Side-chain replacements in a minibinder directed against Hcp

The target was Hcp, the tube protein of a type VI secretion system, from a Planctomycetota bacterium, with the sequence: MSDEIKQSWSVRFNSLARFLKAGDSVSDKCDILSFSHGMSAEAQVAGSPRRVHMYDVSVVRYCDAATPVLMRLCQTGESLPSVVIEMRAEKDGKELYRMAFEILNARVSRINPGGSSGSMDYRPIEDIGFTFEKLRVNVTHGEQNGSAELTPPSP

The starting design was a 69-residue minibinder with the sequence: GPERYRVTISGESDLSSAEVTRVAPQQLRVRLRRKDGSEYTRMHFFKDGSVREVLEIAFINYRVRIERL

Predicted structure:
Amino acid sequence: MSDEIKQSWSVRFNSLARFLKAGDSVSDKCDILSFSHGMSAEAQVAGSPRRVHMYDVSVVRYCDAATPVLMRLCQTGESLPSVVIEMRAEKDGKELYRMAFEILNARVSRINPGGSSGSMDYRPIEDIGFTFEKLRVNVTHGEQNGSAELTPPSP
Amino acid sequence: GPERYRVTISGESDLSSAEVTRVAPQQLRVRLRRKDGSEYTRMHFFKDGSVREVLEIAFINYRVRIERL
Repeated sequence: MSDEIKQSWSVRFNSLARFLKAGDSVSDKCDILSFSHGMSAEAQVAGSPRRVHMYDVSVVRYCDAATPVLMRLCQTGESLPSVVIEMRAEKDGKELYRMAFEILNARVSRINPGGSSGSMDYRPIEDIGFTFEKLRVNVTHGEQNGSAELTPPSP
Repeated sequence: GPERYRVTISGESDLSSAEVTRVAPQQLRVRLRRKDGSEYTRMHFFKDGSVREVLEIAFINYRVRIERL
């Protein structure tokens, strides 16, 4: 019986197959090293709508065969129906924690493949940012569960 | 106090610096400053590695200096 907490950190690019060329062999799901998001609200003026800034959601992952496809999506501005970032922790086969960011109608706003010769892994890494029409956030922690659907303000 | 870093960003970028605080074992608060003086904050979640390694990866496409505070 393991006493260790096992963690799974992943991203899935739903419907990525829509954008593949003949001969491509590309997985739509992979492990990630990290993800980030931010949003903030300005002080509210009475009688005015609350002003919210919502930043892209980003992931850091190893470059793989999906990288050229994602680079092309960044160039064209075409969207994926969804991109799902999931962090899951479990112990002894029991889920302790799950966080999921569902990025709906996701556009690749930036993709920065890069690498360092001092890396512990031979694969280059990349930072990918996504803008979106809607963000769903779900968190499960033991028996507690919370969710939200968030819409970025218009530019 | 909590583990903190300053990231100084040089070269062609709209960013000038970041102040980073480890707020949980796998979570950093990153307060970014643009060259125009504006600031914004992101939460950065990472699986493993030291904070310095995580920051080196996060800023891999920038020319940076990372200093422990």

The site lay mostly on the target's β-strands. The binder's fourth strand and the following loop paired with one of them, through backbone hydrogen bonds from Met43, Phe45 and Lys47 to target His37, Phe35 and Leu33, respectively. Binder side chains met aromatic residues of the target (Trp9, Phe35 and Tyr55) and a polar patch (Ser36, Asp56 and Ser58), while the binder's helix and the loop after it reached target Ile125 and Asn112.

All structures and changes in binding described here were predicted, not measured. Each variant was built from, and compared with, the best design up to that point, called the reference.

The first variant changed isoleucine 60 to methionine, in the binder loop after the helix, where Ile60 had rested against target Ile125. Computed binding went up, and the variant became the reference. Met60 kept that contact and also reached target Glu126, perhaps because its chain is longer and more flexible. Elsewhere, binder Gln26 gained contact with target Trp9, and binder Asn61 lost a hydrogen bond to the backbone of target Asn112.

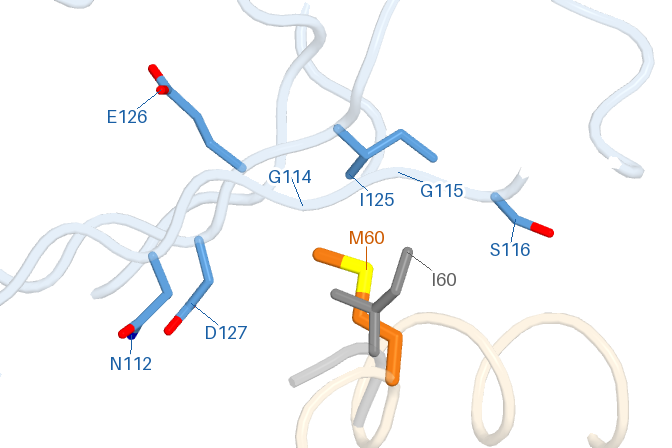
Isoleucine 60 to methionine near target Ile125 and Glu126, with the old side chain in gray, the new one in orange and target residues in blue. Dashes in these pictures mark polar contacts in a single prediction; the description keeps to bonds found in a majority of the models.

The next variant combined phenylalanine 45 to tryptophan, isoleucine 57 to arginine and methionine 60 back to isoleucine. Phe45 had lain against target Trp9, Phe35 and Met99, the helix residue Ile57 against Ile125, and Met60 against Ile125 and Glu126. The combination ranked higher and was carried forward. Trp45 added target Ser36 and Phe101 to its contacts, Arg57 added Leu33, and Ile60 exchanged Glu126 for Gly115. The larger indole ring plausibly covered the aromatic patch more fully, although its contribution was not isolated.

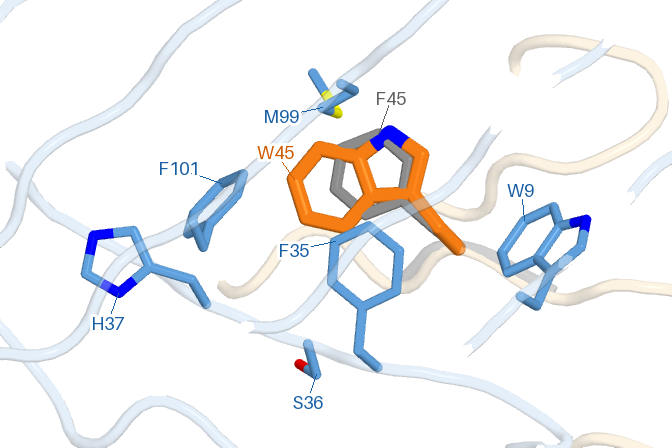
Phenylalanine 45 to tryptophan, with target Trp9, Phe35, Met99 and Phe101.

Lysine 47 to glycine altered the loop residue whose side chain lay against target Trp9. Computed binding fell sharply. Gly47 kept the backbone bond to target Leu33, but the Trp9 contact disappeared, as did a backbone hydrogen bond from binder Met43 to target Ser36. The lysine's methylene groups probably supplied useful nonpolar contact with the ring, and glycine may also have loosened the end of the paired strand.

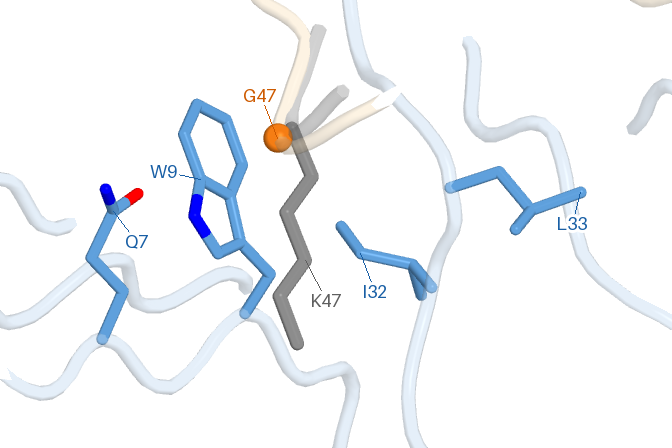
Lysine 47 to glycine, with target Gln7, Trp9 and Leu33.

Arginine 42 to glutamine was made in the fourth strand. Arg42 had hydrogen-bonded to the backbone of target Ser36 and Asp56 and the side chains of Ser36 and Ser58, while lying along His37. The replacement was predicted to be very harmful. Gln42 only grazed target Ser36, His37 and Gly38, and new contacts between binder Lys47 and target Gln7 did not compensate. Glutamine, though polar, apparently lacked the reach and the spread of hydrogen-bond donors that arginine offered this patch.

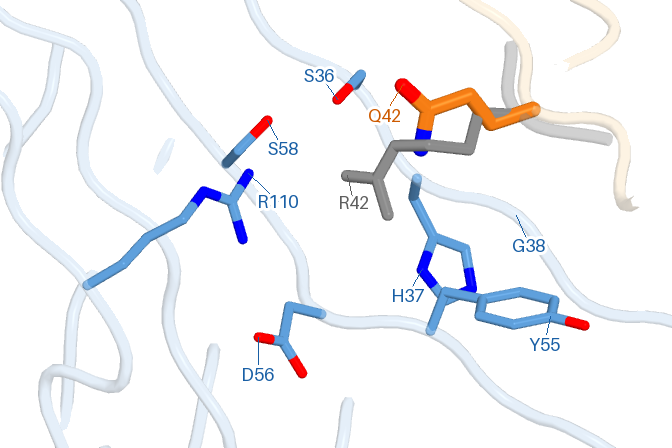
Arginine 42 to glutamine, with target Ser36, His37, Asp56 and Ser58.

Methionine 43 to tyrosine changed the neighboring strand residue, which bonded through its backbone to target Ser36 and His37. This variant ranked lower and was set aside. Tyr43 preserved the same bonds, so the contacts did not explain the decline.

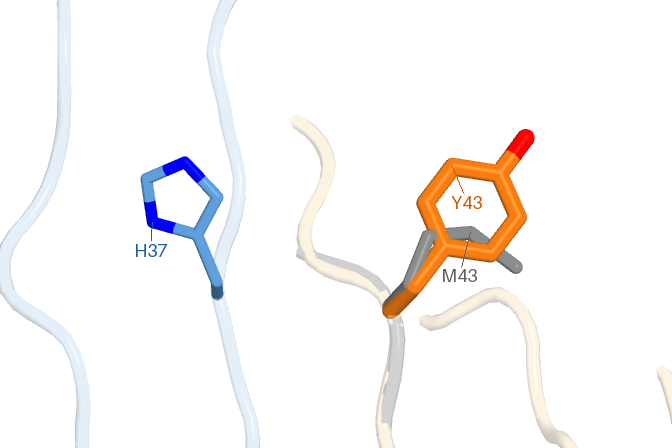
Methionine 43 to tyrosine, beside target His37.

Asparagine 61 to glutamine lengthened a loop side chain that touched target Asn112. The change was computed to be favorable and entered the reference. Gln61 still touched Asn112 and found no new partner. Its extra methylene may have allowed a more comfortable fit, but the contacts gave no clear reason.

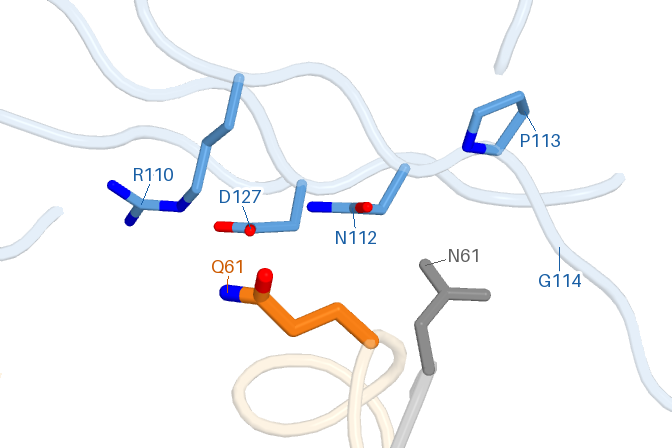
Asparagine 61 to glutamine, with target Arg110, Asn112 and Asp127.

Methionine 43 to histidine, tryptophan 45 to phenylalanine and arginine 57 to isoleucine were then made together. Met43 had taken part in strand pairing, Trp45 had covered target Trp9, Phe35 and Ser36, and Arg57 had touched Leu33, Val60 and Ile125. The variant ranked far lower and could not be placed reliably on the target. Undoing the earlier replacements at 45 and 57 may have contributed, but the starting design had tolerated both residues, so His43 or the combination could also have been responsible.

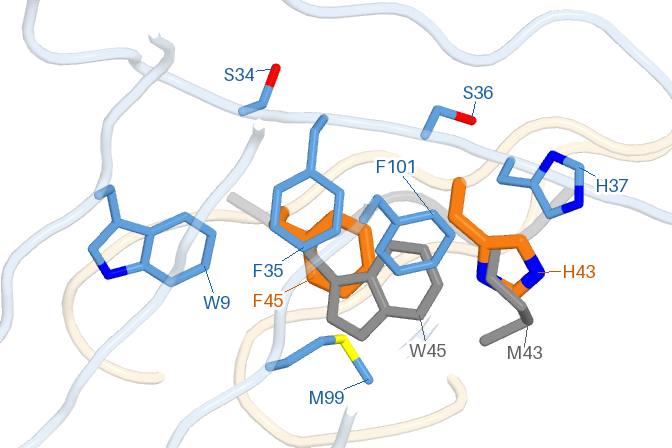
Tryptophan 45 to phenylalanine and methionine 43 to histidine, overlaid on the reference pose with target Trp9, Phe35 and His37.

Arginine 34 to lysine concerned the binder's third strand, where Arg34 only brushed target Tyr55. It was predicted to be harmless but of no clear benefit, and the reference kept arginine. Lys34 made no persistent contact with the target, consistent with a peripheral position that accepted either positive side chain.

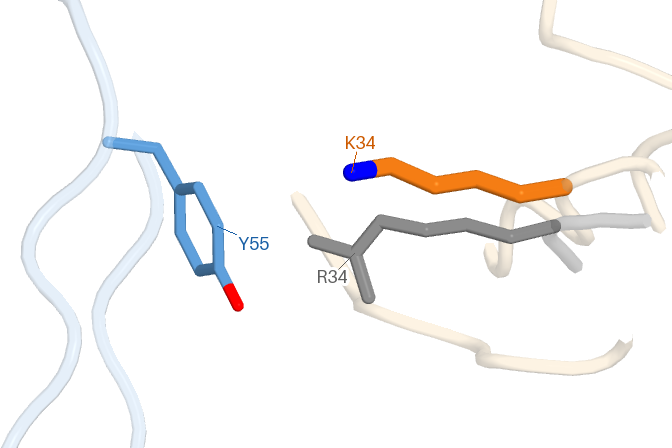
Arginine 34 to lysine, beside target Tyr55.

Another variant joined glutamine 26 to leucine, methionine 43 to isoleucine, phenylalanine 46 to tryptophan and lysine 47 to tyrosine. The loop residue Gln26 had hydrogen-bonded to target Gln7, and Phe46 had skimmed Trp9, Leu33 and Ser34. Met43 and Lys47 had paired with the target strand, the lysine also touching Trp9. Computed binding dropped steeply, and no dependable model of the complex emerged. Leucine cannot make a side-chain hydrogen bond, and positions 43 and 47 had each been sensitive alone, so several losses may have accumulated.

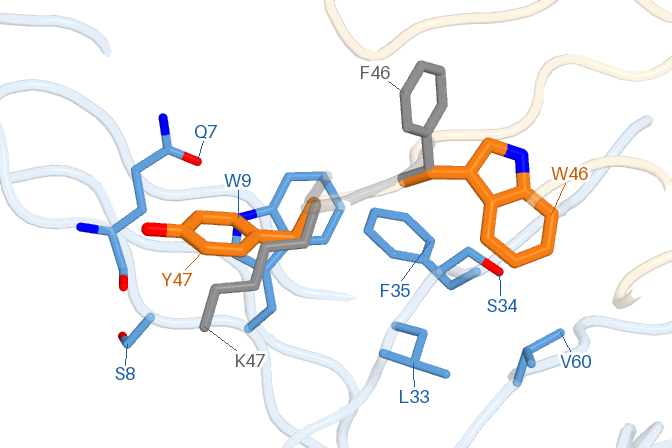
Lysine 47 to tyrosine and phenylalanine 46 to tryptophan, overlaid on the reference pose with target Gln7, Trp9, Leu33 and Ser34.

Histidine 44 to valine replaced a fourth-strand residue that hydrogen-bonded to target Ser34 and lay against Ser34 and Ser36. Computed binding was essentially unchanged, and His44 stayed. Val44 made only glancing contact with target Ser34, Phe35 and Ser36, while binder Trp45 regained contact with target Phe101. Either the histidine's hydrogen bond was worth little, or its loss was offset, perhaps by valine's preference for β-strands.

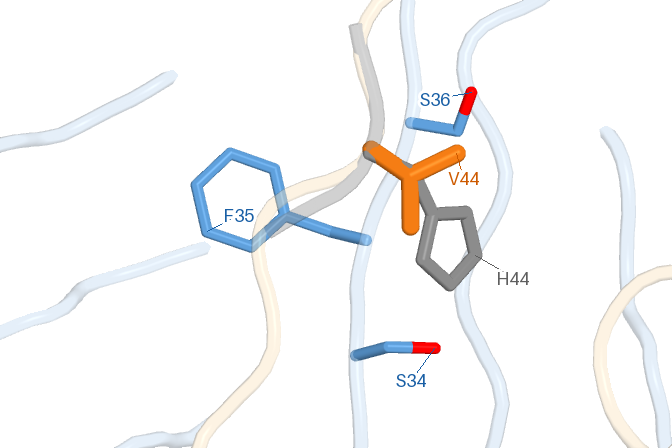
Histidine 44 to valine, with target Ser34, Phe35 and Ser36.

Arginine 34 to methionine, arginine 42 to leucine and phenylalanine 46 to tyrosine came next. Arg34 and Phe46 had been at the fringe of the interface, whereas Arg42 had bonded to the polar patch. The set was computed to be strongly unfavorable. Met34 had no lasting contact, Tyr46 remained marginal, and Leu42 leaned on target Tyr55 with none of the arginine's hydrogen bonds. Given the earlier glutamine result, position 42 was the likeliest cause.

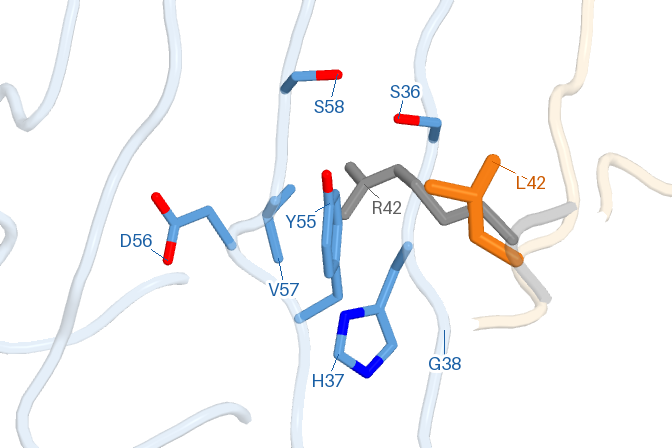
Arginine 42 to leucine, with target Ser36, Tyr55, Asp56 and Ser58.

Methionine 43 to asparagine, tryptophan 45 to serine and lysine 47 to isoleucine changed the residues paired with target His37, Phe35 and Leu33. Trp45 and Lys47 had also shared target Trp9. This design ranked far below the reference, with its position on the target uncertain. Serine is too small to cover an aromatic patch as tryptophan does, which suggested that backbone pairing needed support from side chains, though no single replacement could be blamed.

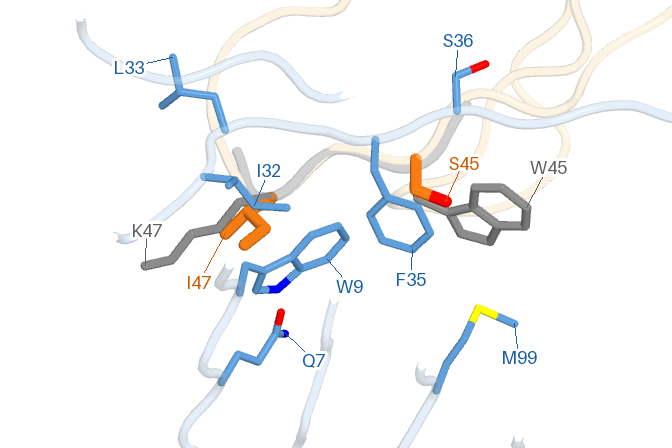
Tryptophan 45 to serine and lysine 47 to isoleucine, overlaid on the reference pose with target Trp9, Leu33, Phe35 and Met99.

Arginine 42 to glutamate was combined with lysine 47 to arginine and isoleucine 60 to histidine. Arg42 had engaged the polar patch, Lys47 target Trp9, and Ile60 target Gly114 and Ile125. Together they were predicted to be severely harmful, and the binding arrangement was left unresolved. Glutamate would put a negative charge near target Asp56 and could not donate the arginine's hydrogen bonds, a plausible cause to which the other replacements may have added.

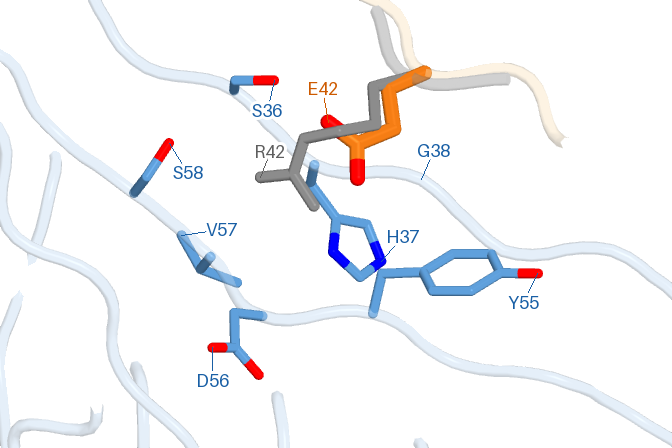
Arginine 42 to glutamate, overlaid on the reference pose with target Ser36, Asp56 and Ser58.

A further variant carried arginine 42 to leucine, phenylalanine 46 to arginine, alanine 58 to arginine and glutamine 61 to glutamate. Beyond the hydrogen bonds of Arg42 and the light contacts of Phe46, Ala58 in the helix had grazed target Val60 and Asp127, and Gln61 had met Asn112. Computed binding went down by a wide margin, with no trustworthy placement from which to read contacts. Losing Arg42 probably mattered, but the effects of the new charges could not be separated from it.

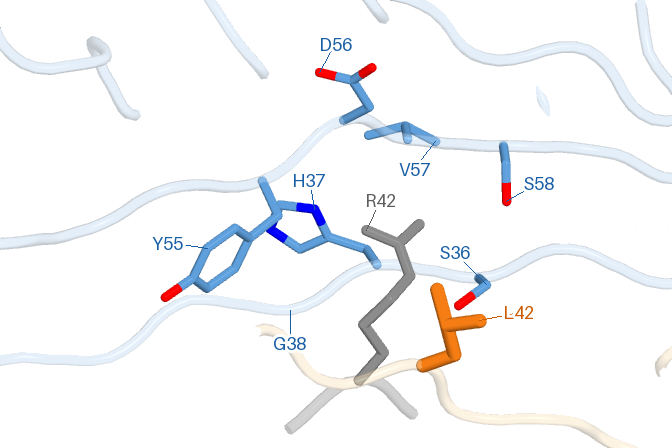
Arginine 42 to leucine, overlaid on the reference pose with target Ser36, Tyr55 and Asp56.

Arginine 34 to phenylalanine accompanied tryptophan 45 to lysine and arginine 57 to leucine. Arg34 had brushed target Tyr55, Trp45 had covered Trp9, Phe35 and Ser36, and Arg57 had spanned Leu33, Val60 and Ile125. The result was computed to be highly unfavorable, and the complex could not be modelled with confidence. A charged, flexible lysine seemed a poor substitute for a flat ring among aromatic residues, although it was not tested alone.

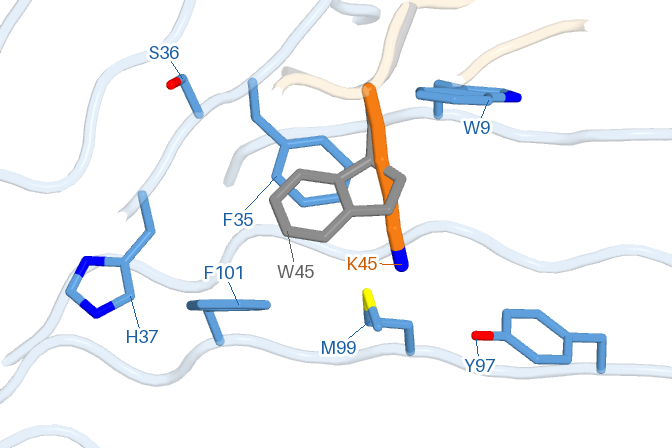
Tryptophan 45 to lysine, overlaid on the reference pose with target Trp9, Phe35, Met99 and Phe101.

Glycine 1 to histidine, glutamine 27 to glutamate, histidine 44 to leucine and alanine 58 to phenylalanine formed another set. Gly1 at the amino terminus and Gln27 in the third strand had made no stable target contact, His44 had bonded to target Ser34, and Ala58 had grazed Val60 and Asp127. The set was predicted to be helpful and became the reference. His1 and Glu27 still had no regular partners, Leu44 rested on target Ser36, and Phe58 lightly touched Ser36 and Ser58. Unchanged binder residues also gained contacts: Gln26 with target Trp9, Trp45 with Phe101, and Arg57 through a hydrogen bond to the backbone of Ser117. Binder Ile60, meanwhile, lost target Gly114. The benefit may have come from a small resettling of the interface and could not be assigned to one replacement.

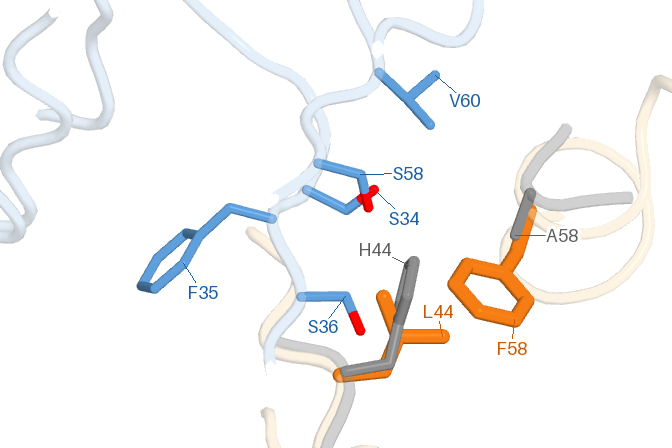
Histidine 44 to leucine and alanine 58 to phenylalanine, with target Ser34, Ser36, Ser58 and Val60.

Arginine 34 to methionine, arginine 42 to tyrosine, phenylalanine 46 to lysine and isoleucine 60 to alanine were applied to this reference. Arg34 and Phe46 had been marginal, Arg42 had formed a salt bridge with target Asp56 alongside its hydrogen bonds, and Ile60 had touched Gly115, Ile125 and Asp127. The variant ranked much lower and had no well-defined position on the target. Tyrosine presumably could not reproduce the arginine's polar network, and alanine may have been too short to preserve the loop's contacts.

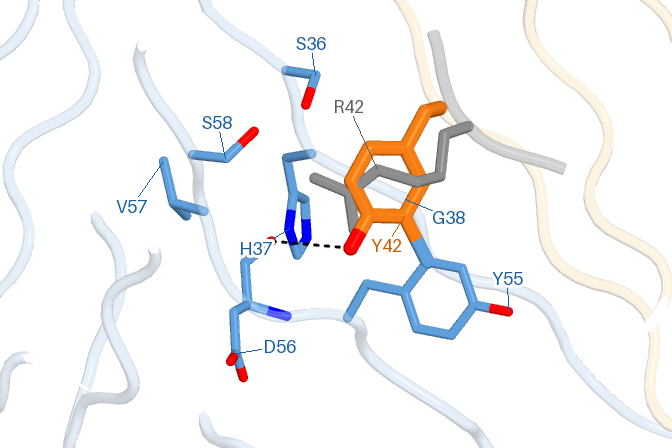
Arginine 42 to tyrosine, with target Ser36, His37, Asp56 and Ser58.

The best design overall was therefore the one carrying His1, Glu27, Leu44, Trp45, Arg57, Phe58 and Gln61. It ranked far above the starting design and had a confidently predicted interface. Its sequence was: HPERYRVTISGESDLSSAEVTRVAPQELRVRLRRKDGSEYTRMLWFKDGSVREVLERFFIQYRVRIERL

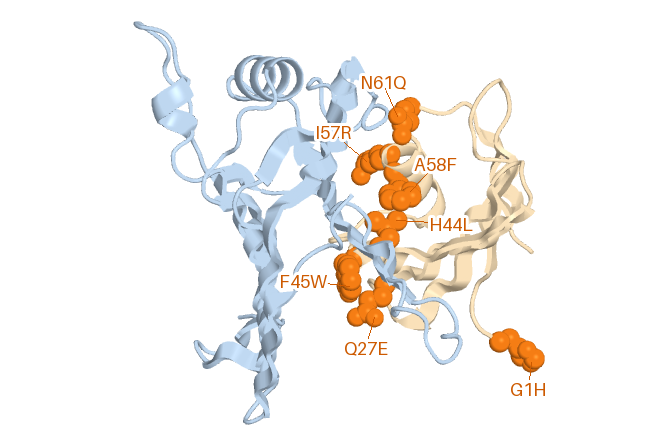
The whole final complex, with the target in pale blue, the binder in pale orange and side chains that differ from the start as orange spheres.

Taken together, the predictions favored a binder strand paired with target Leu33 to His37 and supported by side chains matched to the neighboring surface. At binder position 42 this meant arginine, long enough to donate hydrogen bonds to target Ser36, Asp56 and Ser58, despite the like charge of target Arg110 nearby. At 45 it meant a large aromatic ring against target Trp9, Phe35, Met99 and Phe101, with tryptophan in the highest-ranked designs, although this position was never varied alone. Lysine at 47, lying on target Trp9, and methionine at 43 completed the segment.

Around target Ile125 and Asn112, the favored designs had arginine at binder position 57, a sizeable nonpolar residue such as isoleucine or methionine at 60, and glutamine at 61. Binder position 44 accepted histidine, valine or leucine, and 34 accepted arginine or lysine. The predictions argued against glycine at 47, tyrosine at 43 and combinations that put a small or charged residue at 45, and most consistently against giving up Arg42, whether for a neutral polar, aliphatic, aromatic or acidic side chain.